Q: What are the two sequences?

A: The target is FlgN from Geothermobacter hydrogeniphilus: MNTTDEIAALLATCNAQYLSMAGFMETLLEEITGNRPLVIREKLKELEALQAEAARLDTRMKQRVEESGISVLPQKLVEQRRELLNRIGECNRLLVDKLEGKMSVMADELERNRRGRSALGKYKSTGRKGTTFHYTT

The starting design is a 74-residue minibinder: MSDSDSDSDDDSDKEDIIKQIDKLFPKWEKINKLMKMLIDLLILVVENMDSGGVDPEELVEKLKPLVKAIKELL

Q: Where does it sit?

A: Its first helix runs along the target's helices, past Met21, Leu44, Gln51 and Leu85, while its second covers the stretch from Val96 to Leu110. All structures and binding changes here are computed by a model, not measured.

Q: Start with V67I/K71R, on the second helix. Val67 touches the target's Leu99, Glu100 and Met103, and Lys71 lies against Val96 and pairs with Glu100. Would I regret ordering it?

A: No, predicted binding improves, making this the running best. Ile67 keeps the same neighbours, while Arg71 forms salt bridges with both Asp97 and Glu100 on the target. Arginine's broad charged tip plausibly suits that acidic pair, though either mutation could contribute.

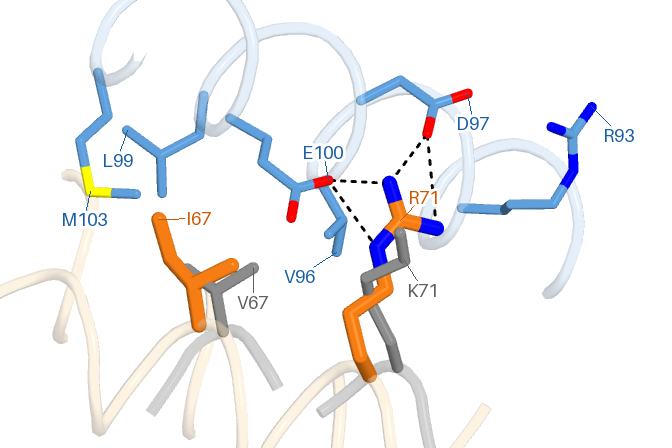
V67I/K71R beside the target's Asp97, Glu100 and Met103, with old side chains gray, new ones orange and target residues blue. Throughout, dashed lines are the polar contacts of just the one model drawn; only those that persist from model to model count as bonds in the text.

Q: Q20R/I39Q/V46I changes the first helix. Gln20 hydrogen-bonds to the target's Gln75, Ile39 meets Leu47 and Glu48, and Val46 meets Pro37, Ile40 and Arg41. Keep, cut, or indifferent?

A: Keep; modelled binding improves, so the running best takes all three. Arg20 has no lasting contact in this model, Gln39 hydrogen-bonds to the target's Gln51, and Ile46 rests on Pro37 and Ile40. The added bond or the larger hydrophobe may help.

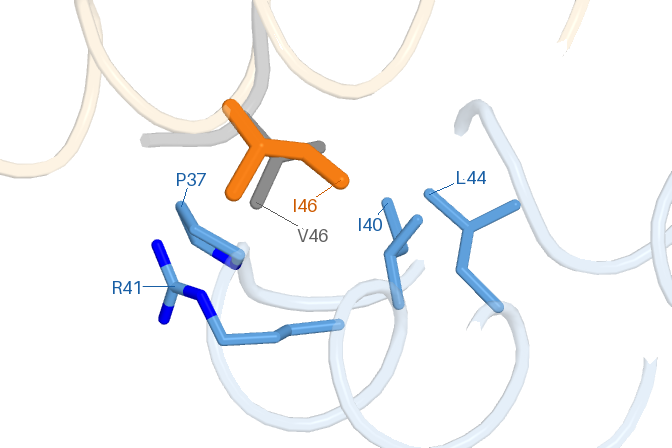
V46I with the target's Pro37, Ile40, Arg41 and Leu44.

Q: Does N48L/V60I/L74Q bind better? Asn48 has no regular partner, Val60 touches the target's Met103 and Met106, and the terminal Leu74 grazes Arg93 and Val96.

A: Yes, predicted binding goes up, and this becomes the running best. Leu48 reaches the target's Met106, Ile60 sits against Met103 and Ala107, and Gln74 lies along Arg93. Fuller coverage of the greasy methionine patch is a likely reason.

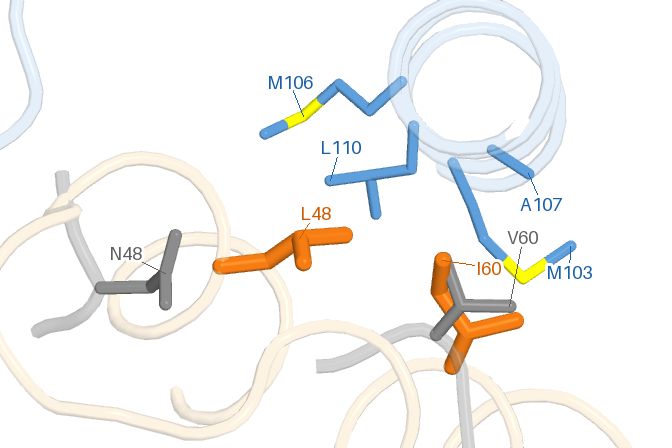
V60I and N48L near the target's Met103, Met106 and Ala107.

Q: Would I regret K14Q/I46M/I60V? Lys14 is off the interface, Ile46 now touches the target's Ile40, Arg41 and Leu44, and Ile60 touches Met103 and Ala107.

A: Probably; computed binding gets worse. Gln14 stays clear of the target, Met46 retains only Ile40, and Val60 only Ala107. The isoleucines seem to fill these spots better.

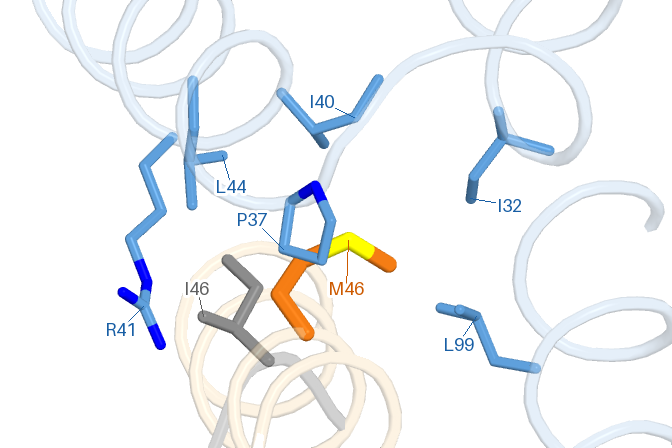
I46M with the target's Ile40, Arg41 and Leu44.

Q: Give me a call on L42M/I43L/E57R. Leu42 and Ile43 share the target's Leu44, Leu42 also meets Leu99, and Glu57 pairs with Arg114.

A: Indifferent; predicted binding is flat, so the running best stands. Met42 and Leu43 still cover the target's Leu44, and Met42 trades Leu99 for Leu28. Arg57 sits near the like-charged Arg114 but pairs with Glu111, which may compensate.

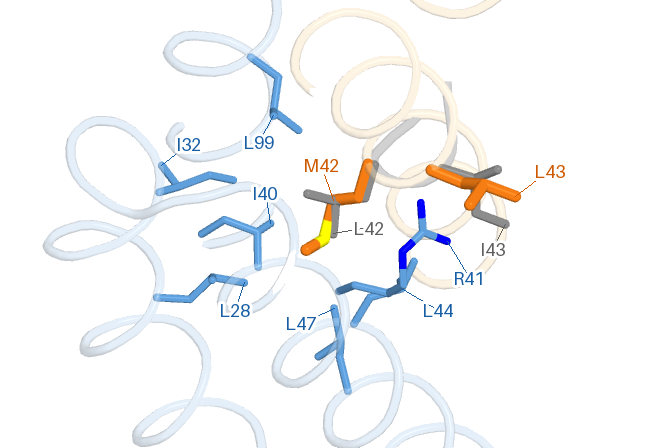
L42M/I43L around the target's Leu28, Leu44 and Leu99.

Q: Does E29P/N32E/L34Y improve binding? Glu29 pairs with the target's Lys62, Asn32 hydrogen-bonds to Gln51, and Leu34's backbone bonds to Asn92.

A: No, it is predicted to bind far worse. Pro29 loses the salt bridge, Glu32 only brushes the target's Gln51 and Ala55, and Tyr34 leans on Asn92. Proline lacks the backbone hydrogen a helix needs, so it is a suspect, alongside the lost bonds.

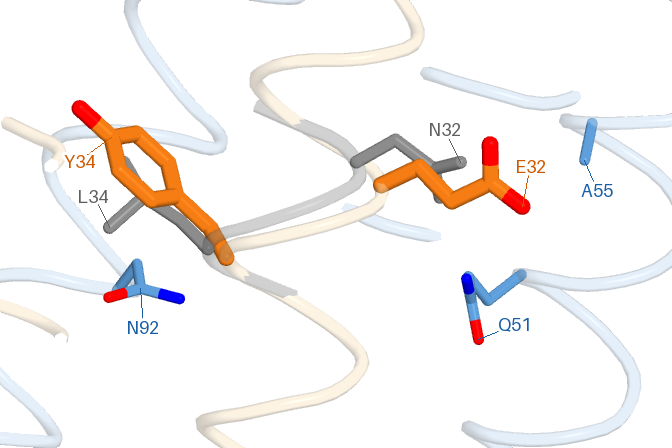
L34Y and N32E near the target's Gln51, Ala55 and Asn92.

Q: Is L34S/R71T an order I'd regret? Leu34 has that backbone bond to the target's Asn92, and Arg71 bridges Asp97 and Glu100.

A: Probably; modelled binding falls sharply. Ser34 still bonds to the target's Asn92, but Thr71 merely grazes Val96. Threonine looks too short to reach the acids, and serine may also weaken the first helix.

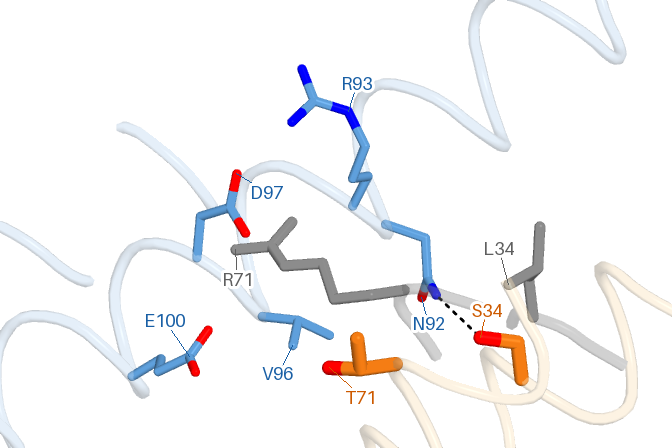
R71T and L34S with the target's Asn92, Val96, Asp97 and Glu100.

Q: Keep or cut I17Q/I31L/Q39F? Ile17 touches the target's Val72, Ile31 lies against Leu85 and Ile88, and Gln39 now meets Leu44 and Glu48.

A: Indifferent; expected binding is about level. Gln17 skims the target's loop, Leu31 keeps both partners, and Phe39 adds Leu47 and Gln51. Position 39 seems to accept polar or aromatic side chains, though gains and losses could be cancelling.

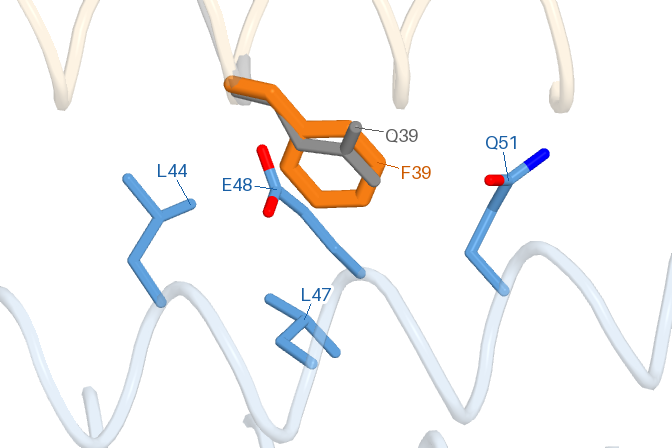
Q39F with the target's Leu44, Leu47, Glu48 and Gln51.

Q: Does K36L/L48Y/R71N bind better? Lys36 rests on the target's Gln51, Leu48 on Met106, and Arg71 holds the acidic pair.

A: No, predicted binding is far worse. Leu36 and Tyr48 keep those neighbours, but Asn71 hardly reaches the target's Glu100 and both salt bridges vanish. As with threonine, short reach at 71 is a plausible cause.

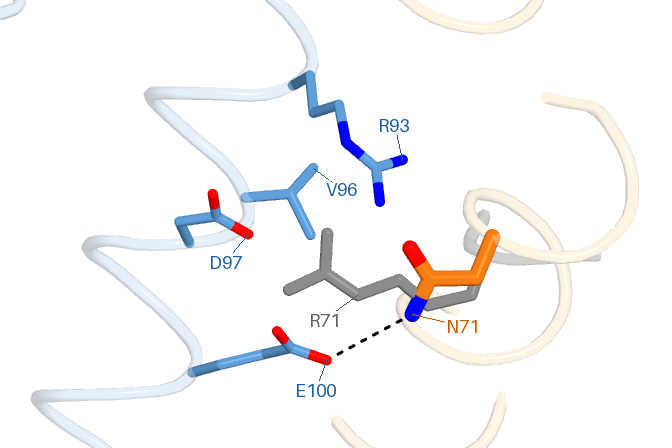
R71N near the target's Val96, Asp97 and Glu100.

Q: Would I regret R20A/E29N/K36Q? In the running best, Arg20 bonds to the target's Gln75 and touches Val78, Glu29 pairs with Lys62, and Lys36 meets Gln51.

A: Not really; computed binding is essentially unchanged. Ala20 and Asn29 lose their contacts, while Gln36 stays on the target's Gln51. Those polar links appear dispensable, suggesting the earlier E29P mutant suffered from more than a missing salt bridge.

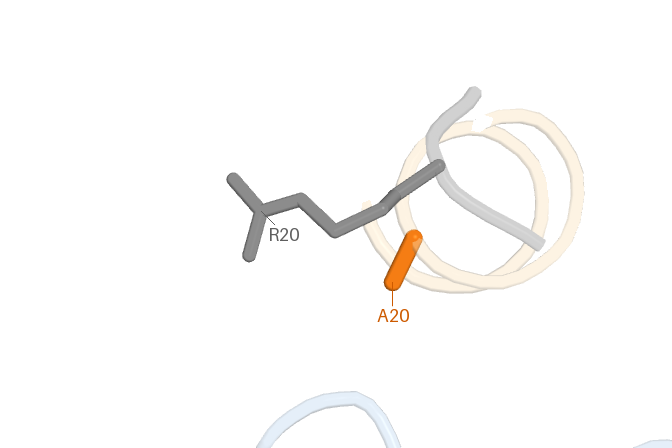
R20A, with the old binder laid onto the new pose and no target residue close enough to draw.

Q: What's the call on F25V/I60T? Phe25 lies against the target's Met61 and Lys62, and Ile60 against Met103 and Ala107.

A: Cut; modelled binding worsens. The pose shifts, Val25 meets the target's Arg81 instead, and Thr60 scarcely touches Ala107. Both mutations remove hydrophobic bulk, which may unsettle the two helices.

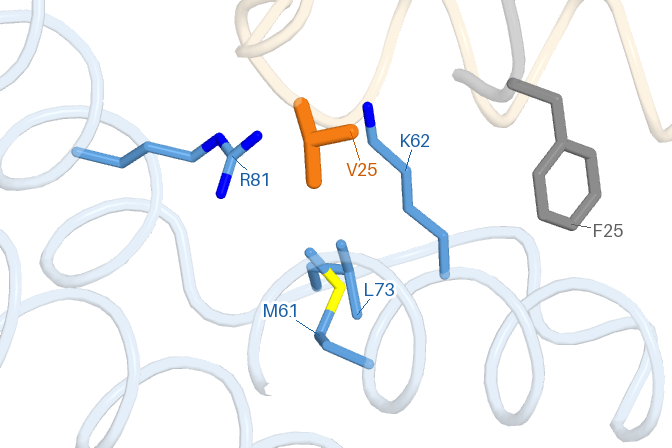
F25V near the target's Met61, Lys62 and Arg81, with the old binder laid onto the new pose.

Q: Does R20W/L48Y/P56Y help? Arg20 contacts the target's Gln75 and Val78, Leu48 contacts Met106, and Pro56 contacts Leu110.

A: No, it is predicted to bind worse. Trp20 keeps only the target's Val78, Tyr48 touches Met106 and Leu110, and Tyr56 stays on Leu110. These contacts don't explain the drop well, although both mutants containing Tyr48 fare poorly.

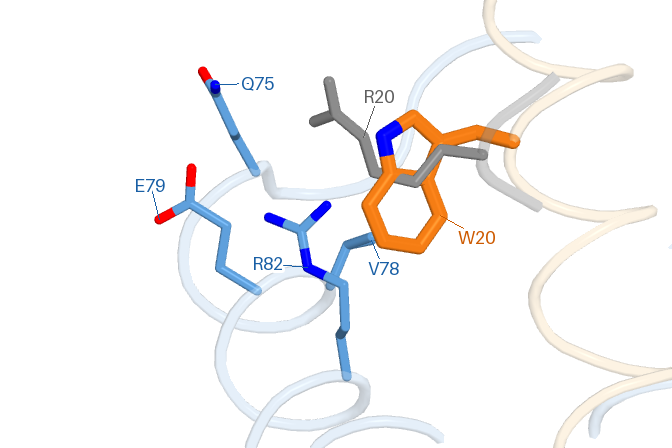
R20W with the target's Gln75, Val78, Glu79 and Arg82.

Q: Any regret in ordering K27L/K36H/R71Y? Lys27 touches the target's Leu85 and bonds to Asn86, Lys36 meets Gln51, and Arg71 bridges Asp97 and Glu100.

A: Not really; predicted binding holds steady. Leu27 keeps the target's Leu85, His36 bonds to Gln51, and Tyr71 covers Val96 while bonding to Asp97. Position 71 may therefore need length and a hydrogen-bond donor more than charge.

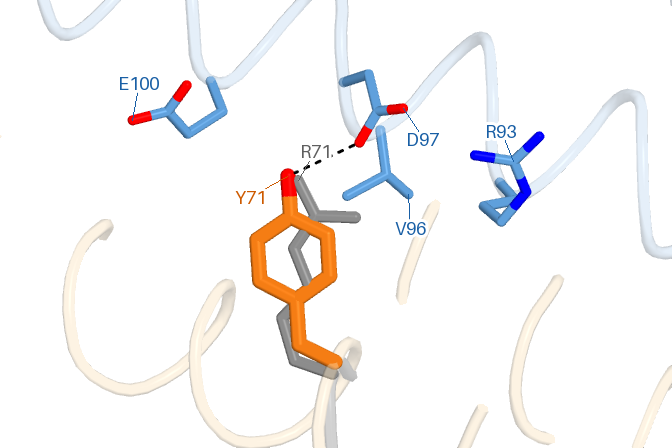
R71Y with the target's Val96, Asp97 and Glu100.

Q: Keep, cut, or indifferent on I31R/I46L/M49L? Ile31 meets the target's Leu85 and Ile88; Ile46 meets Ile40, Arg41 and Leu44; Met49 spans Pro37, Ile40, Lys102 and Met106.

A: Cut; computed binding is much worse. Arg31 finds no stable partner, Leu46 touches the target's Pro37 and Ile40, and Leu49 keeps only Lys102. The binder's Lys27 and Trp28 also leave the target's Leu85. Charge probably disrupts that hydrophobic patch, though the thinner packing at 49 could matter too.

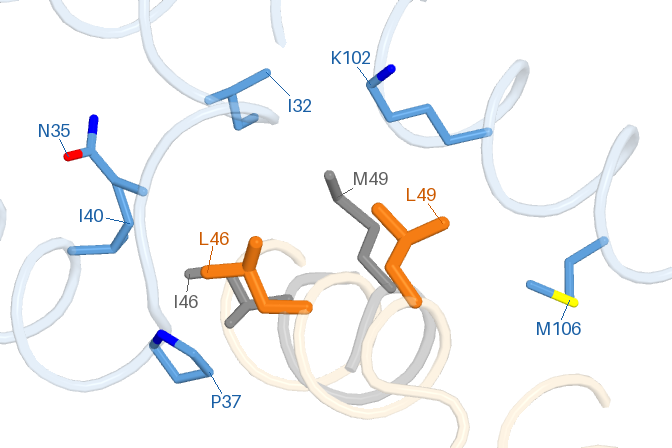
I46L/M49L near the target's Pro37, Ile40, Lys102 and Met106, with the old binder laid onto the new pose.

Q: Does I43L/L48K/E57M bind better? Ile43 touches the target's Leu44, Leu48 touches Met106, and Glu57 pairs with Arg114.

A: No, expected binding drops steeply. Leu43 keeps its contact, Lys48 loses the target's Met106, and Met57 meets Ala107 with no salt bridge. Since Leu43 was tolerated earlier, the likelier causes are charge beside the methionine patch or its removal from 57.

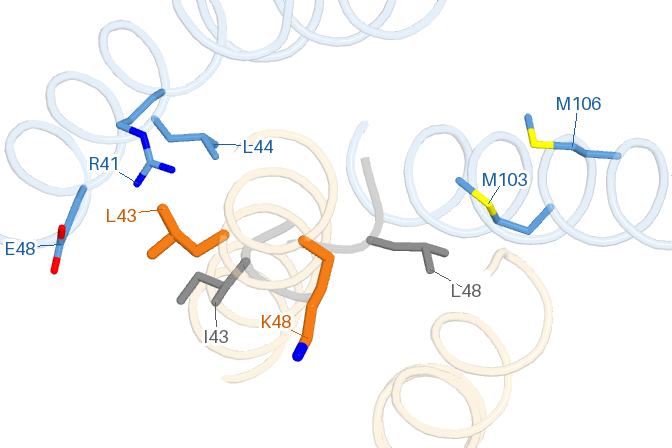
I43L/L48K near the target's Leu44, Met103 and Met106.

Q: Would I regret L24V/M35R/I43Q? Leu24 contacts the target's Val78 and Arg81; Met35 nestles among Met21, Met25, Leu47, Ile88 and Asn92; Ile43 meets Leu44.

A: Probably; predicted binding is far worse. Val24 slips off the target's Val78, and Gln43 loses Leu44. Arg35 bonds to Gln51 but gives up Met21, Ile88 and Asn92. That largely nonpolar pocket likely suits a charge poorly, though no mutant tests M35R alone.

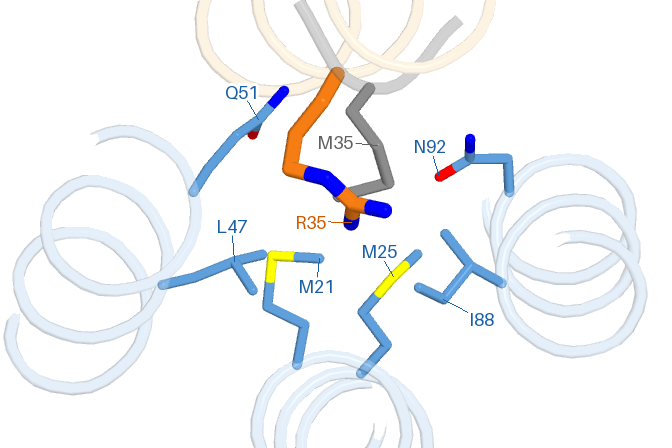
M35R among the target's Met21, Met25, Leu47, Gln51 and Ile88.

Q: Give me a call on L48Q/I60V. Leu48 rests on the target's Met106, and Ile60 on Met103 and Ala107.

A: Cut; modelled binding worsens. Gln48 only brushes the target's Met106, while Val60 touches Met103, Met106 and Ala107. Losing leucine's nonpolar contact is a plausible cause, though the earlier mutant with I60V also declined.

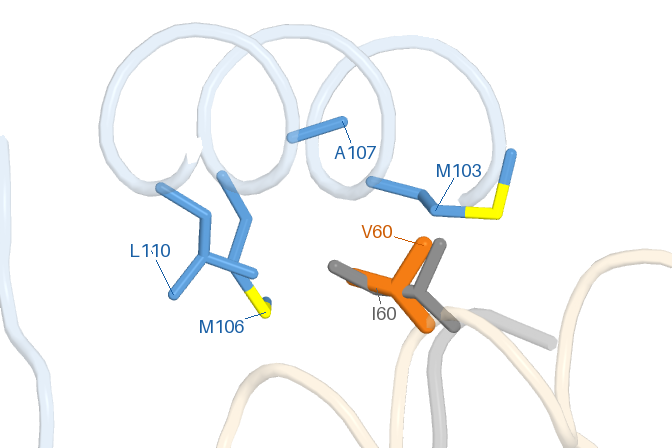
I60V with the target's Met103, Met106, Ala107 and Leu110.

Q: Which design comes out best overall?

A: The one carrying Q20R/I39Q/V46I/N48L/V60I/V67I/K71R/L74Q, with a confidently modelled interface and far better predicted binding than the start: MSDSDSDSDDDSDKEDIIKRIDKLFPKWEKINKLMKMLQDLLILVIELMDSGGVDPEELIEKLKPLIKAIRELQ

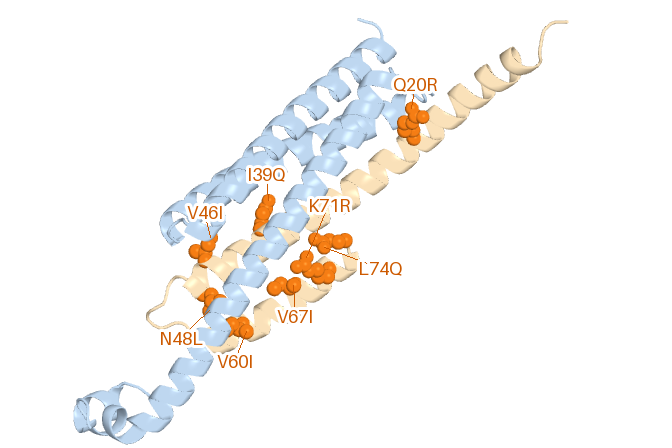
The final complex, with the target pale blue, the binder pale orange and side chains that differ from the start as orange spheres.

Q: So what does this target want from a binder?

A: The predictions favor a long hydrophobic face, though grouped mutations make each position's role an inference. On the binder's first helix, that means Phe25 against the target's Met61, isoleucine or leucine at 31 against Leu85 and Ile88, Met35 in its pocket, and Ile46 and Met49 by Ile40. Trp28 and Leu38 also sit in the interface but are never varied. The target's Met103 and Met106 patch appears to suit the binder's Leu48, Ile60 and Ile67. Position 71 does best with a long donor that reaches the target's Asp97, such as arginine or tyrosine.

Binder positions 20, 36 and 39 look more forgiving. The predictions argue against charge at 31, 35 or 48, smaller side chains at 25 or 60, short ones at 71, and proline within the first helix.